Designing a minibinder for a universal stress protein

A phenylalanine on a loop of the target, close to two more on a neighbouring helix, gives this site its aromatic character. The target is a universal stress protein from Pseudomonadota, and the binder is a 65-residue miniprotein. Every structure and binding outcome here comes from prediction rather than measurement.

Target sequence: MSIKTILCAIDVSSNDRDAKVLKQAARMAEVEGAKLDVITVLPDFGMSLVGSFFDSEFHEKAVEHAHDALQDAVSEALGADTNENIRHIVATGNTYEEILKLAEASEADLIVVGAHKPDLAEKVLGPNSARVARYAKVSVMIVRD

Starting binder: QIPLGGLSPSEFLSELLRTYFKYRRKGKSFSEAKFDQSTFTPEQQAIYDEVAKRFEAADASYEGF

Here is the predicted structure of the unmutated complex.
Amino acid sequence: MSIKTILCAIDVSSNDRDAKVLKQAARMAEVEGAKLDVITVLPDFGMSLVGSFFDSEFHEKAVEHAHDALQDAVSEALGADTNENIRHIVATGNTYEEILKLAEASEADLIVVGAHKPDLAEKVLGPNSARVARYAKVSVMIVRD
Amino acid sequence: QIPLGGLSPSEFLSELLRTYFKYRRKGKSFSEAKFDQSTFTPEQQAIYDEVAKRFEAADASYEGF
Repeated sequence: MSIKTILCAIDVSSNDRDAKVLKQAARMAEVEGAKLDVITVLPDFGMSLVGSFFDSEFHEKAVEHAHDALQDAVSEALGADTNENIRHIVATGNTYEEILKLAEASEADLIVVGAHKPDLAEKVLGPNSARVARYAKVSVMIVRD
Repeated sequence: QIPLGGLSPSEFLSELLRTYFKYRRKGKSFSEAKFDQSTFTPEQQAIYDEVAKRFEAADASYEGF
């Protein structure tokens, strides 16, 4: 089986633990000669039933800032040249569901996720990584500290 | 204190979002950003109150990886 597309998921609204996850995903992509896509999933930040201009502007700006944060995180971890060859995706919604949706849509052969929570309980696999591993139809690499 | 005087509503919202992501990347909550709220216009204060509430709700429901 060849690995042609790798999907790496990080949380840009969390601390700096994503560097190791990114580096392992990039190393695997280099070894396999695979494309590397990186996704981050934003929460909905609440809902307005009125659909106001403020809600639309808030969402658009939240996605824009998340995309900038994702670019910065990947560039810091992997360097600017490598970052330019990576597809960056911001999704909004349920974290594990959006990861699985993109993995299927992009025909990813491997999903790479971390194994930690913001409060640093490193010995505990978090719920989104566990759900990705449980429901994915492809191999999942869980990067532990 | 972070000064935000003179910003349009759109610029003000952008600055709050930038601060949210910056603090979260450092393992800090948005509430740890000490804004000088005495300089807020009534419109800025309304935006701040709503945005801070949304950030707190997002943090409270965060499950992580």

The binder meets the target with two helices and a C-terminal tail. Each mutant is made from, and compared with, the incumbent, the best design so far. Substitutions always refer to the binder.

What would you expect L17→F/I47→V to do to binding? Result: Probably strengthen it, and this mutant becomes the incumbent. On the first helix, F17 keeps leucine's partners, target F58, K61, A62 and H65. On the second, V47 still touches target F54. The larger ring may fill its space better, but the two substitutions cannot be judged separately.

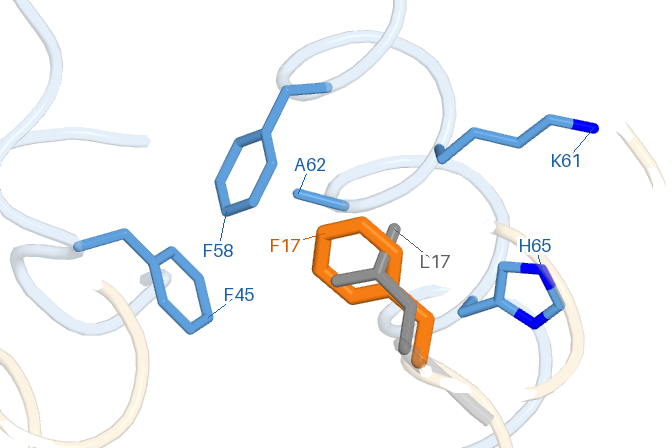
L17→F beside target F45, F58, K61, A62 and H65, with the old side chain gray, the new one orange and the target's residues blue. Throughout, dashed lines are the polar contacts of just the one model drawn; the discussion ignores those that don't recur across predictions.

Does R25→M/G64→Y hurt or help predicted binding? Result: It hurts. On the first helix, M25 reaches target A73 but gives up arginine's salt bridge to target D18 and its contacts with D16. In the tail, Y64 touches target H116 but keeps only one of two hydrogen bonds to N128. The new packing apparently fails to repay these polar losses.

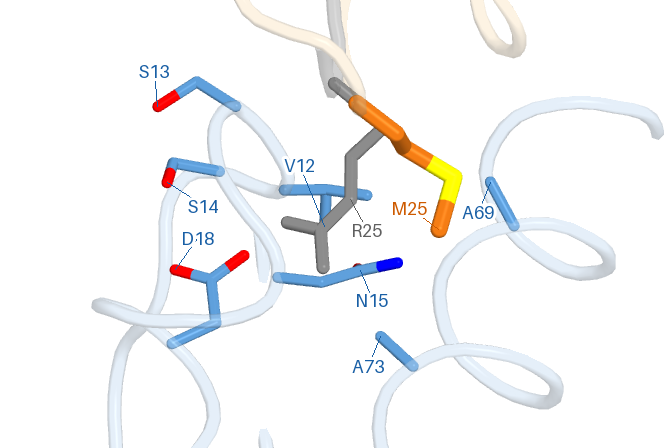
R25→M with target V12, D18 and A73.

What does V51→W/F55→V do to the modelled strength of the complex? Result: It weakens it greatly. Both second-helix positions keep their partners, target F58 for W51 and target F45 for V55, so the contacts explain little. Tryptophan may crowd this aromatic patch, or valine may underfill it.

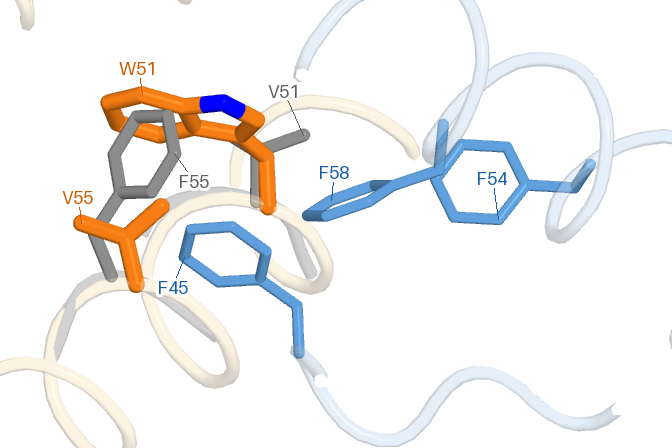
V51→W/F55→V with target F45, F54 and F58.

If we make R18→M, do we lose predicted affinity? Result: No, it stays about the same, and the incumbent stands. Methionine lies against target H65 as arginine does, which suggests that this first-helix position can do without a positive charge.

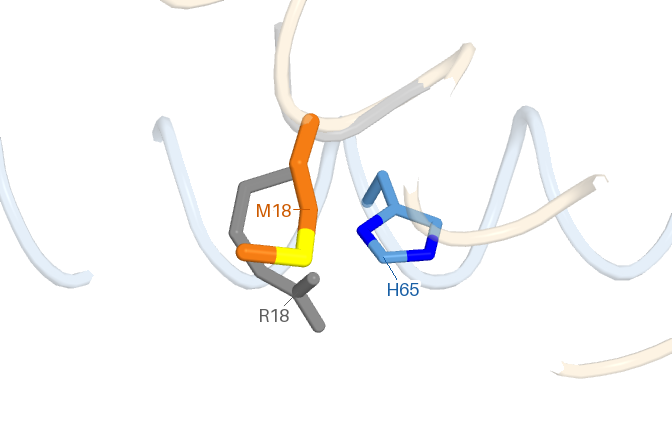
R18→M beside target H65.

True or false: is F17→A predicted to bind less tightly than the incumbent? Result: True, far less tightly. Alanine still touches target K61 and H65 but loses F58 and A62. Removing the ring probably leaves a hollow between the binder's helix and the target's.

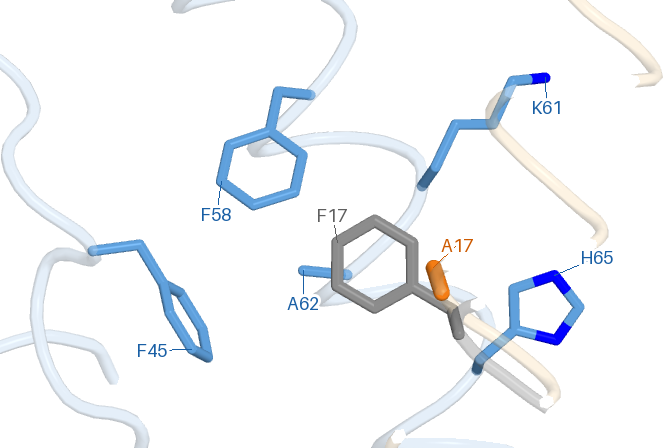
F17→A with target F58, K61, A62 and H65.

How would you expect R18→Q to affect binding? Result: Probably weaken it. Glutamine still rests on target H65, so the local contact does not explain the drop, although binder R25 and G64 lose backbone hydrogen bonds elsewhere. Since methionine is tolerated, a longer nonpolar stretch may matter more than charge.

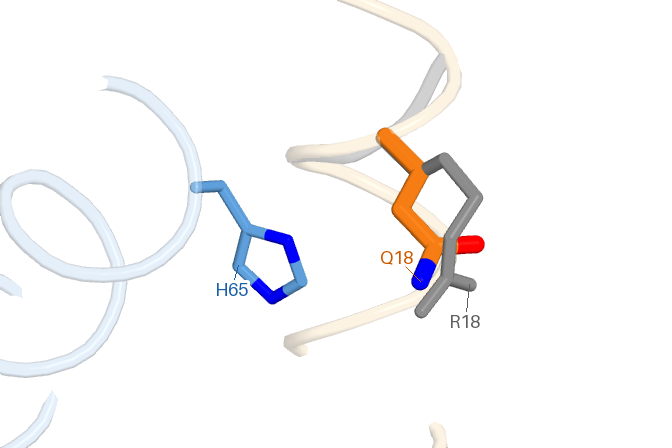
R18→Q beside target H65.

Is F21→Q/R25→D/E63→N predicted to help or hurt? Result: It hurts badly, and no reliable bound structure emerges. In the incumbent, F21 on the first helix covers target V12, S13, H65, A66 and A69, while R25 pairs with target D18 and the tail's E63 with target R131. The mutant removes a ring and both charge pairs, and could bring like charges together at target D18. No single substitution can be blamed.

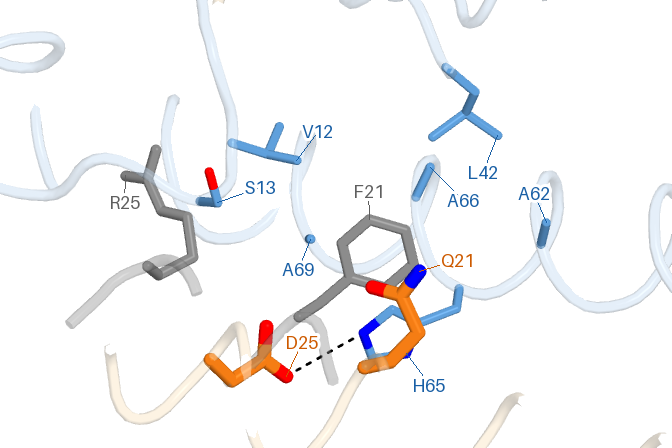
F21→Q/R25→D with target V12, S13, H65, A66 and A69.

What does R54→E do to the complex's predicted strength? Result: It weakens it sharply. From the second helix, arginine lies against target F45, F54 and F58 and forms a salt bridge with target D55. Glutamate trades all this for a hydrogen bond to the backbone of target G46. It is shorter, and the aspartate probably repels it.

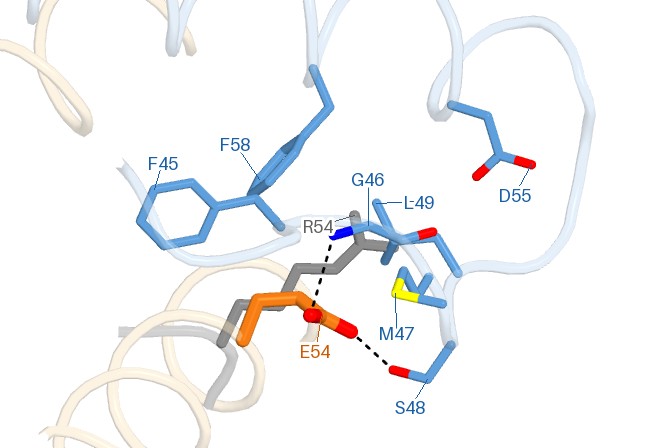
R54→E with target F45, G46, D55 and F58.

Does Y20→R cost any predicted affinity? Result: Yes, a great deal. On the first helix, tyrosine touches target S13 and F45, whereas arginine keeps only F45. A flat ring probably suits that phenylalanine better than a flexible, charged chain does.

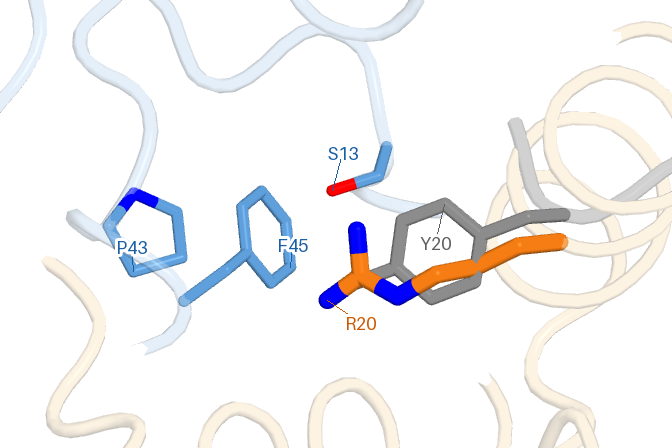
Y20→R with target S13, P43 and F45.

True or false: does F65→Y bind less tightly in the prediction? Result: False, it binds more tightly and becomes the incumbent. The binder's last residue sits in a pocket formed by target A9, I10, D11, T95 and I99. Tyrosine keeps these contacts, loses V113, and adds hydrogen bonds to the backbone of target I10 and V41. Its hydroxyl appears to satisfy polar groups that phenylalanine cannot.

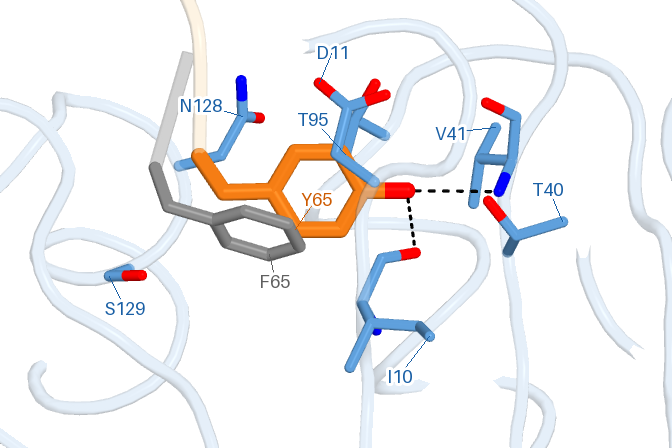
F65→Y with target I10, D11, V41, T95 and S129.

What effect on binding would you expect from F21→M/A57→L/Y65→E? Result: Probably a severe weakening, with no trustworthy placement of the binder. The incumbent's A57, on the second helix, only grazes target D44 and F45, but F21 and Y65 both pack extensively. Losing two rings and putting an acid near target D11 are plausible causes, though neither is tested alone.

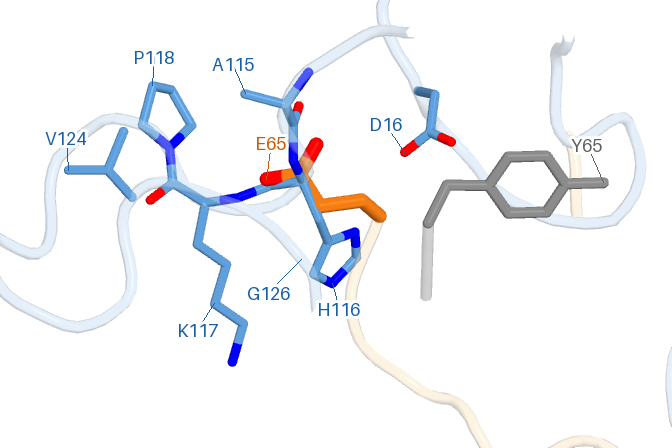
Y65→E, with the mutant laid onto the earlier design's pose, near target H116, K117 and P118.

Does F55→V alone help or hurt modelled binding? Result: It hurts greatly. In this incumbent, F55 spans target F45 and F58, and valine reaches only F45. The patch seems to need a large side chain here, which could also account for the earlier V51→W/F55→V outcome without any harm from tryptophan.

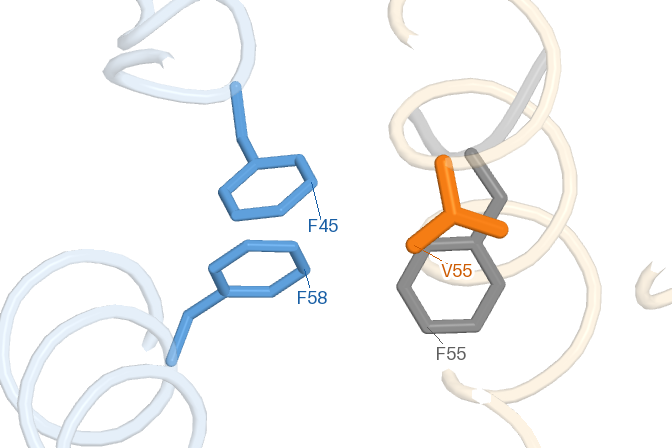
F55→V with target F45 and F58.

What does F17→Q/E50→V do to the computed strength of the complex? Result: It weakens it greatly, and the prediction settles on no convincing arrangement. The incumbent's F17 now touches target F45 as well as F58, K61, A62 and H65, while E50 on the second helix scarcely meets target F54. Given the alanine result, the missing ring is the likelier cause, but the pair does not prove it.

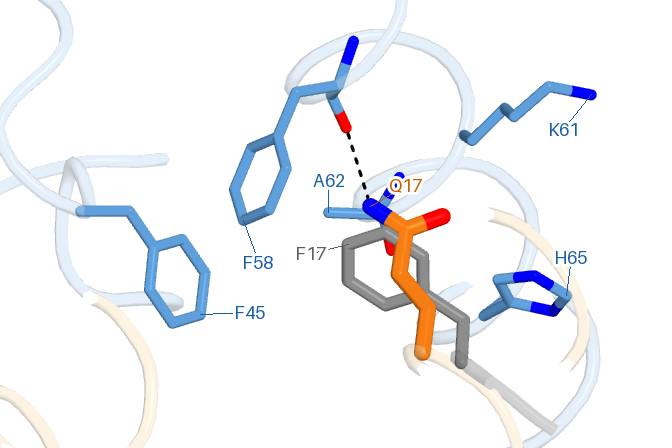
F17→Q with target F45, F58, K61, A62 and H65.

If we make F17→E, does predicted affinity fall? Result: Yes, steeply. Glutamate still contacts target F58, K61 and A62, even hydrogen bonding to the A62 backbone, but loses F45 and H65. It forms no salt bridge with target K61, and burying a charge among these rings is probably costly.

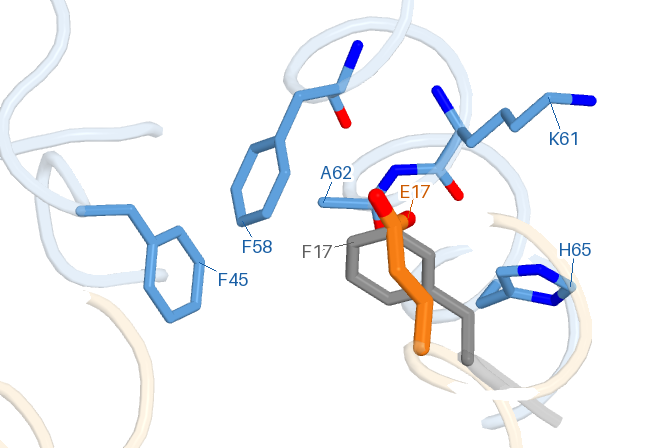
F17→E with target F45, F58, K61, A62 and H65.

True or false: is P3→N/R18→K/Y62→K predicted to bind less tightly than the incumbent? Result: False, it binds more tightly, and all three substitutions are carried forward. In the tail, Y62 hydrogen bonds to target D11 and S14 and touches H116, whereas K62 forms a salt bridge with target D11 and a hydrogen bond to S13. K18 settles against target H65, which arginine only brushes in the preceding design. Position 3, in the opening loop, has no lasting target contact either way. The salt bridge is a plausible source of the gain, but its share is unknown.

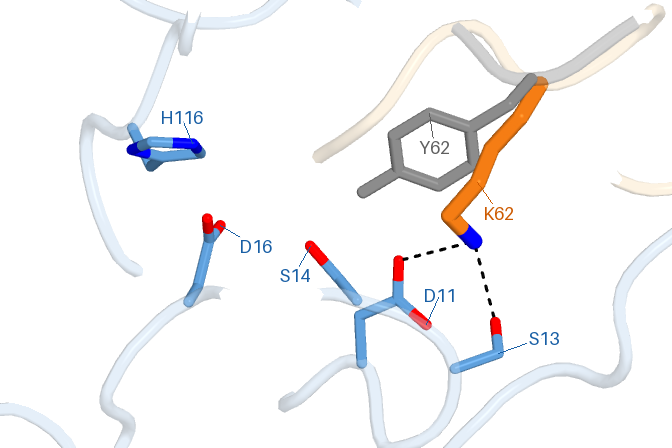
Y62→K with target D11, S13, S14 and H116.

What would you expect E63→Q to do to binding? Result: Probably nothing notable, so the incumbent stays. The salt bridge to target R131 becomes a hydrogen bond, suggesting that a neutral polar partner serves about as well.

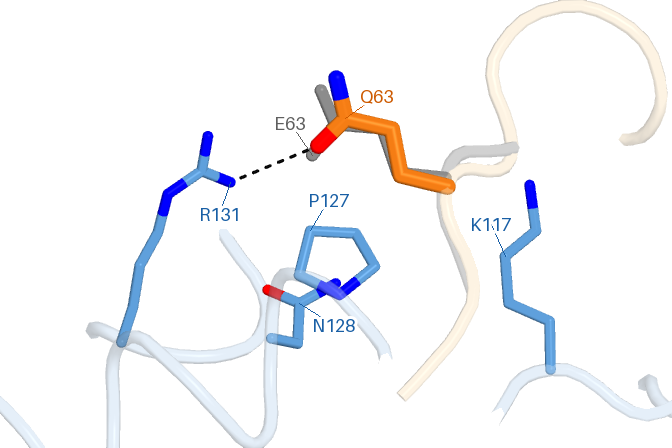
E63→Q with target P127, N128 and R131.

Does G27→Y hurt or help predicted binding? Result: It hurts greatly. Glycine, in the loop after the first helix, hardly touches target N15, and tyrosine finds no steady partner, so direct contacts do not explain the loss. The turn may need a backbone shape that glycine adopts easily. Consistent with a shift there, nearby binder R25 loses contact with target D11 and V12.

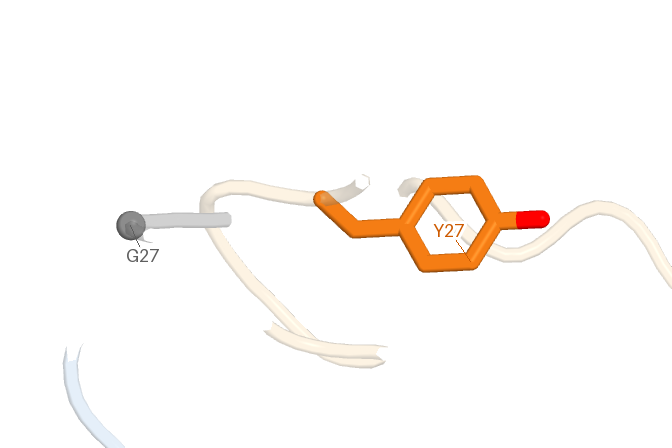
G27→Y, with the old binder laid onto the new pose and no target residue close enough to be drawn.

The best design overall carries P3→N/L17→F/R18→K/I47→V/Y62→K/F65→Y. It is predicted to bind far better than the starting binder, with a confidently modelled interface.

Final binder: QINLGGLSPSEFLSELFKTYFKYRRKGKSFSEAKFDQSTFTPEQQAVYDEVAKRFEAADASKEGY

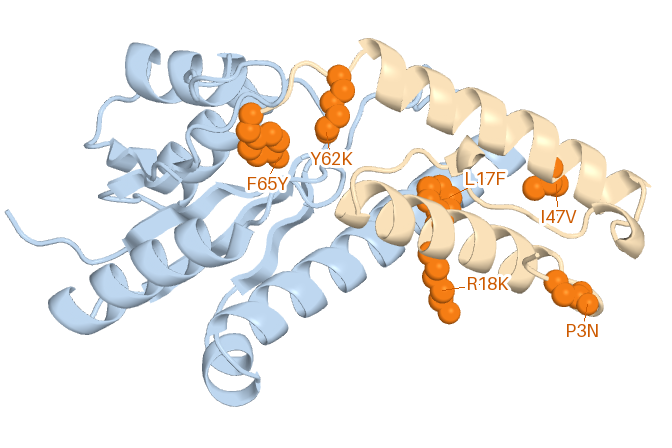
The final complex, with the target pale blue, the binder pale orange and the side chains that differ from the start as orange spheres.

For this target, the predictions favor aromatic rings at binder positions 17, 20 and 55, gathered around target F45 and F58. Arginine suits binder position 54, where it both packs on the target's rings and pairs with target D55. Tyrosine is preferred at binder position 65, filling a pocket while hydrogen bonding to the target's backbone.

With less certainty, since they change only alongside other positions, the predictions favor binder F21 over target V12 and H65, binder R25 near target D18, and binder K62 near target D11. There is more latitude at binder position 18, where arginine, methionine and lysine all appear workable, and at 63, where glutamate or glutamine can meet target R131.

The changes to avoid in the binder are a small or polar residue at 17, glutamine at 18, arginine at 20, an acid at 54, a small side chain at 55, and a bulky replacement for the loop glycine at 27.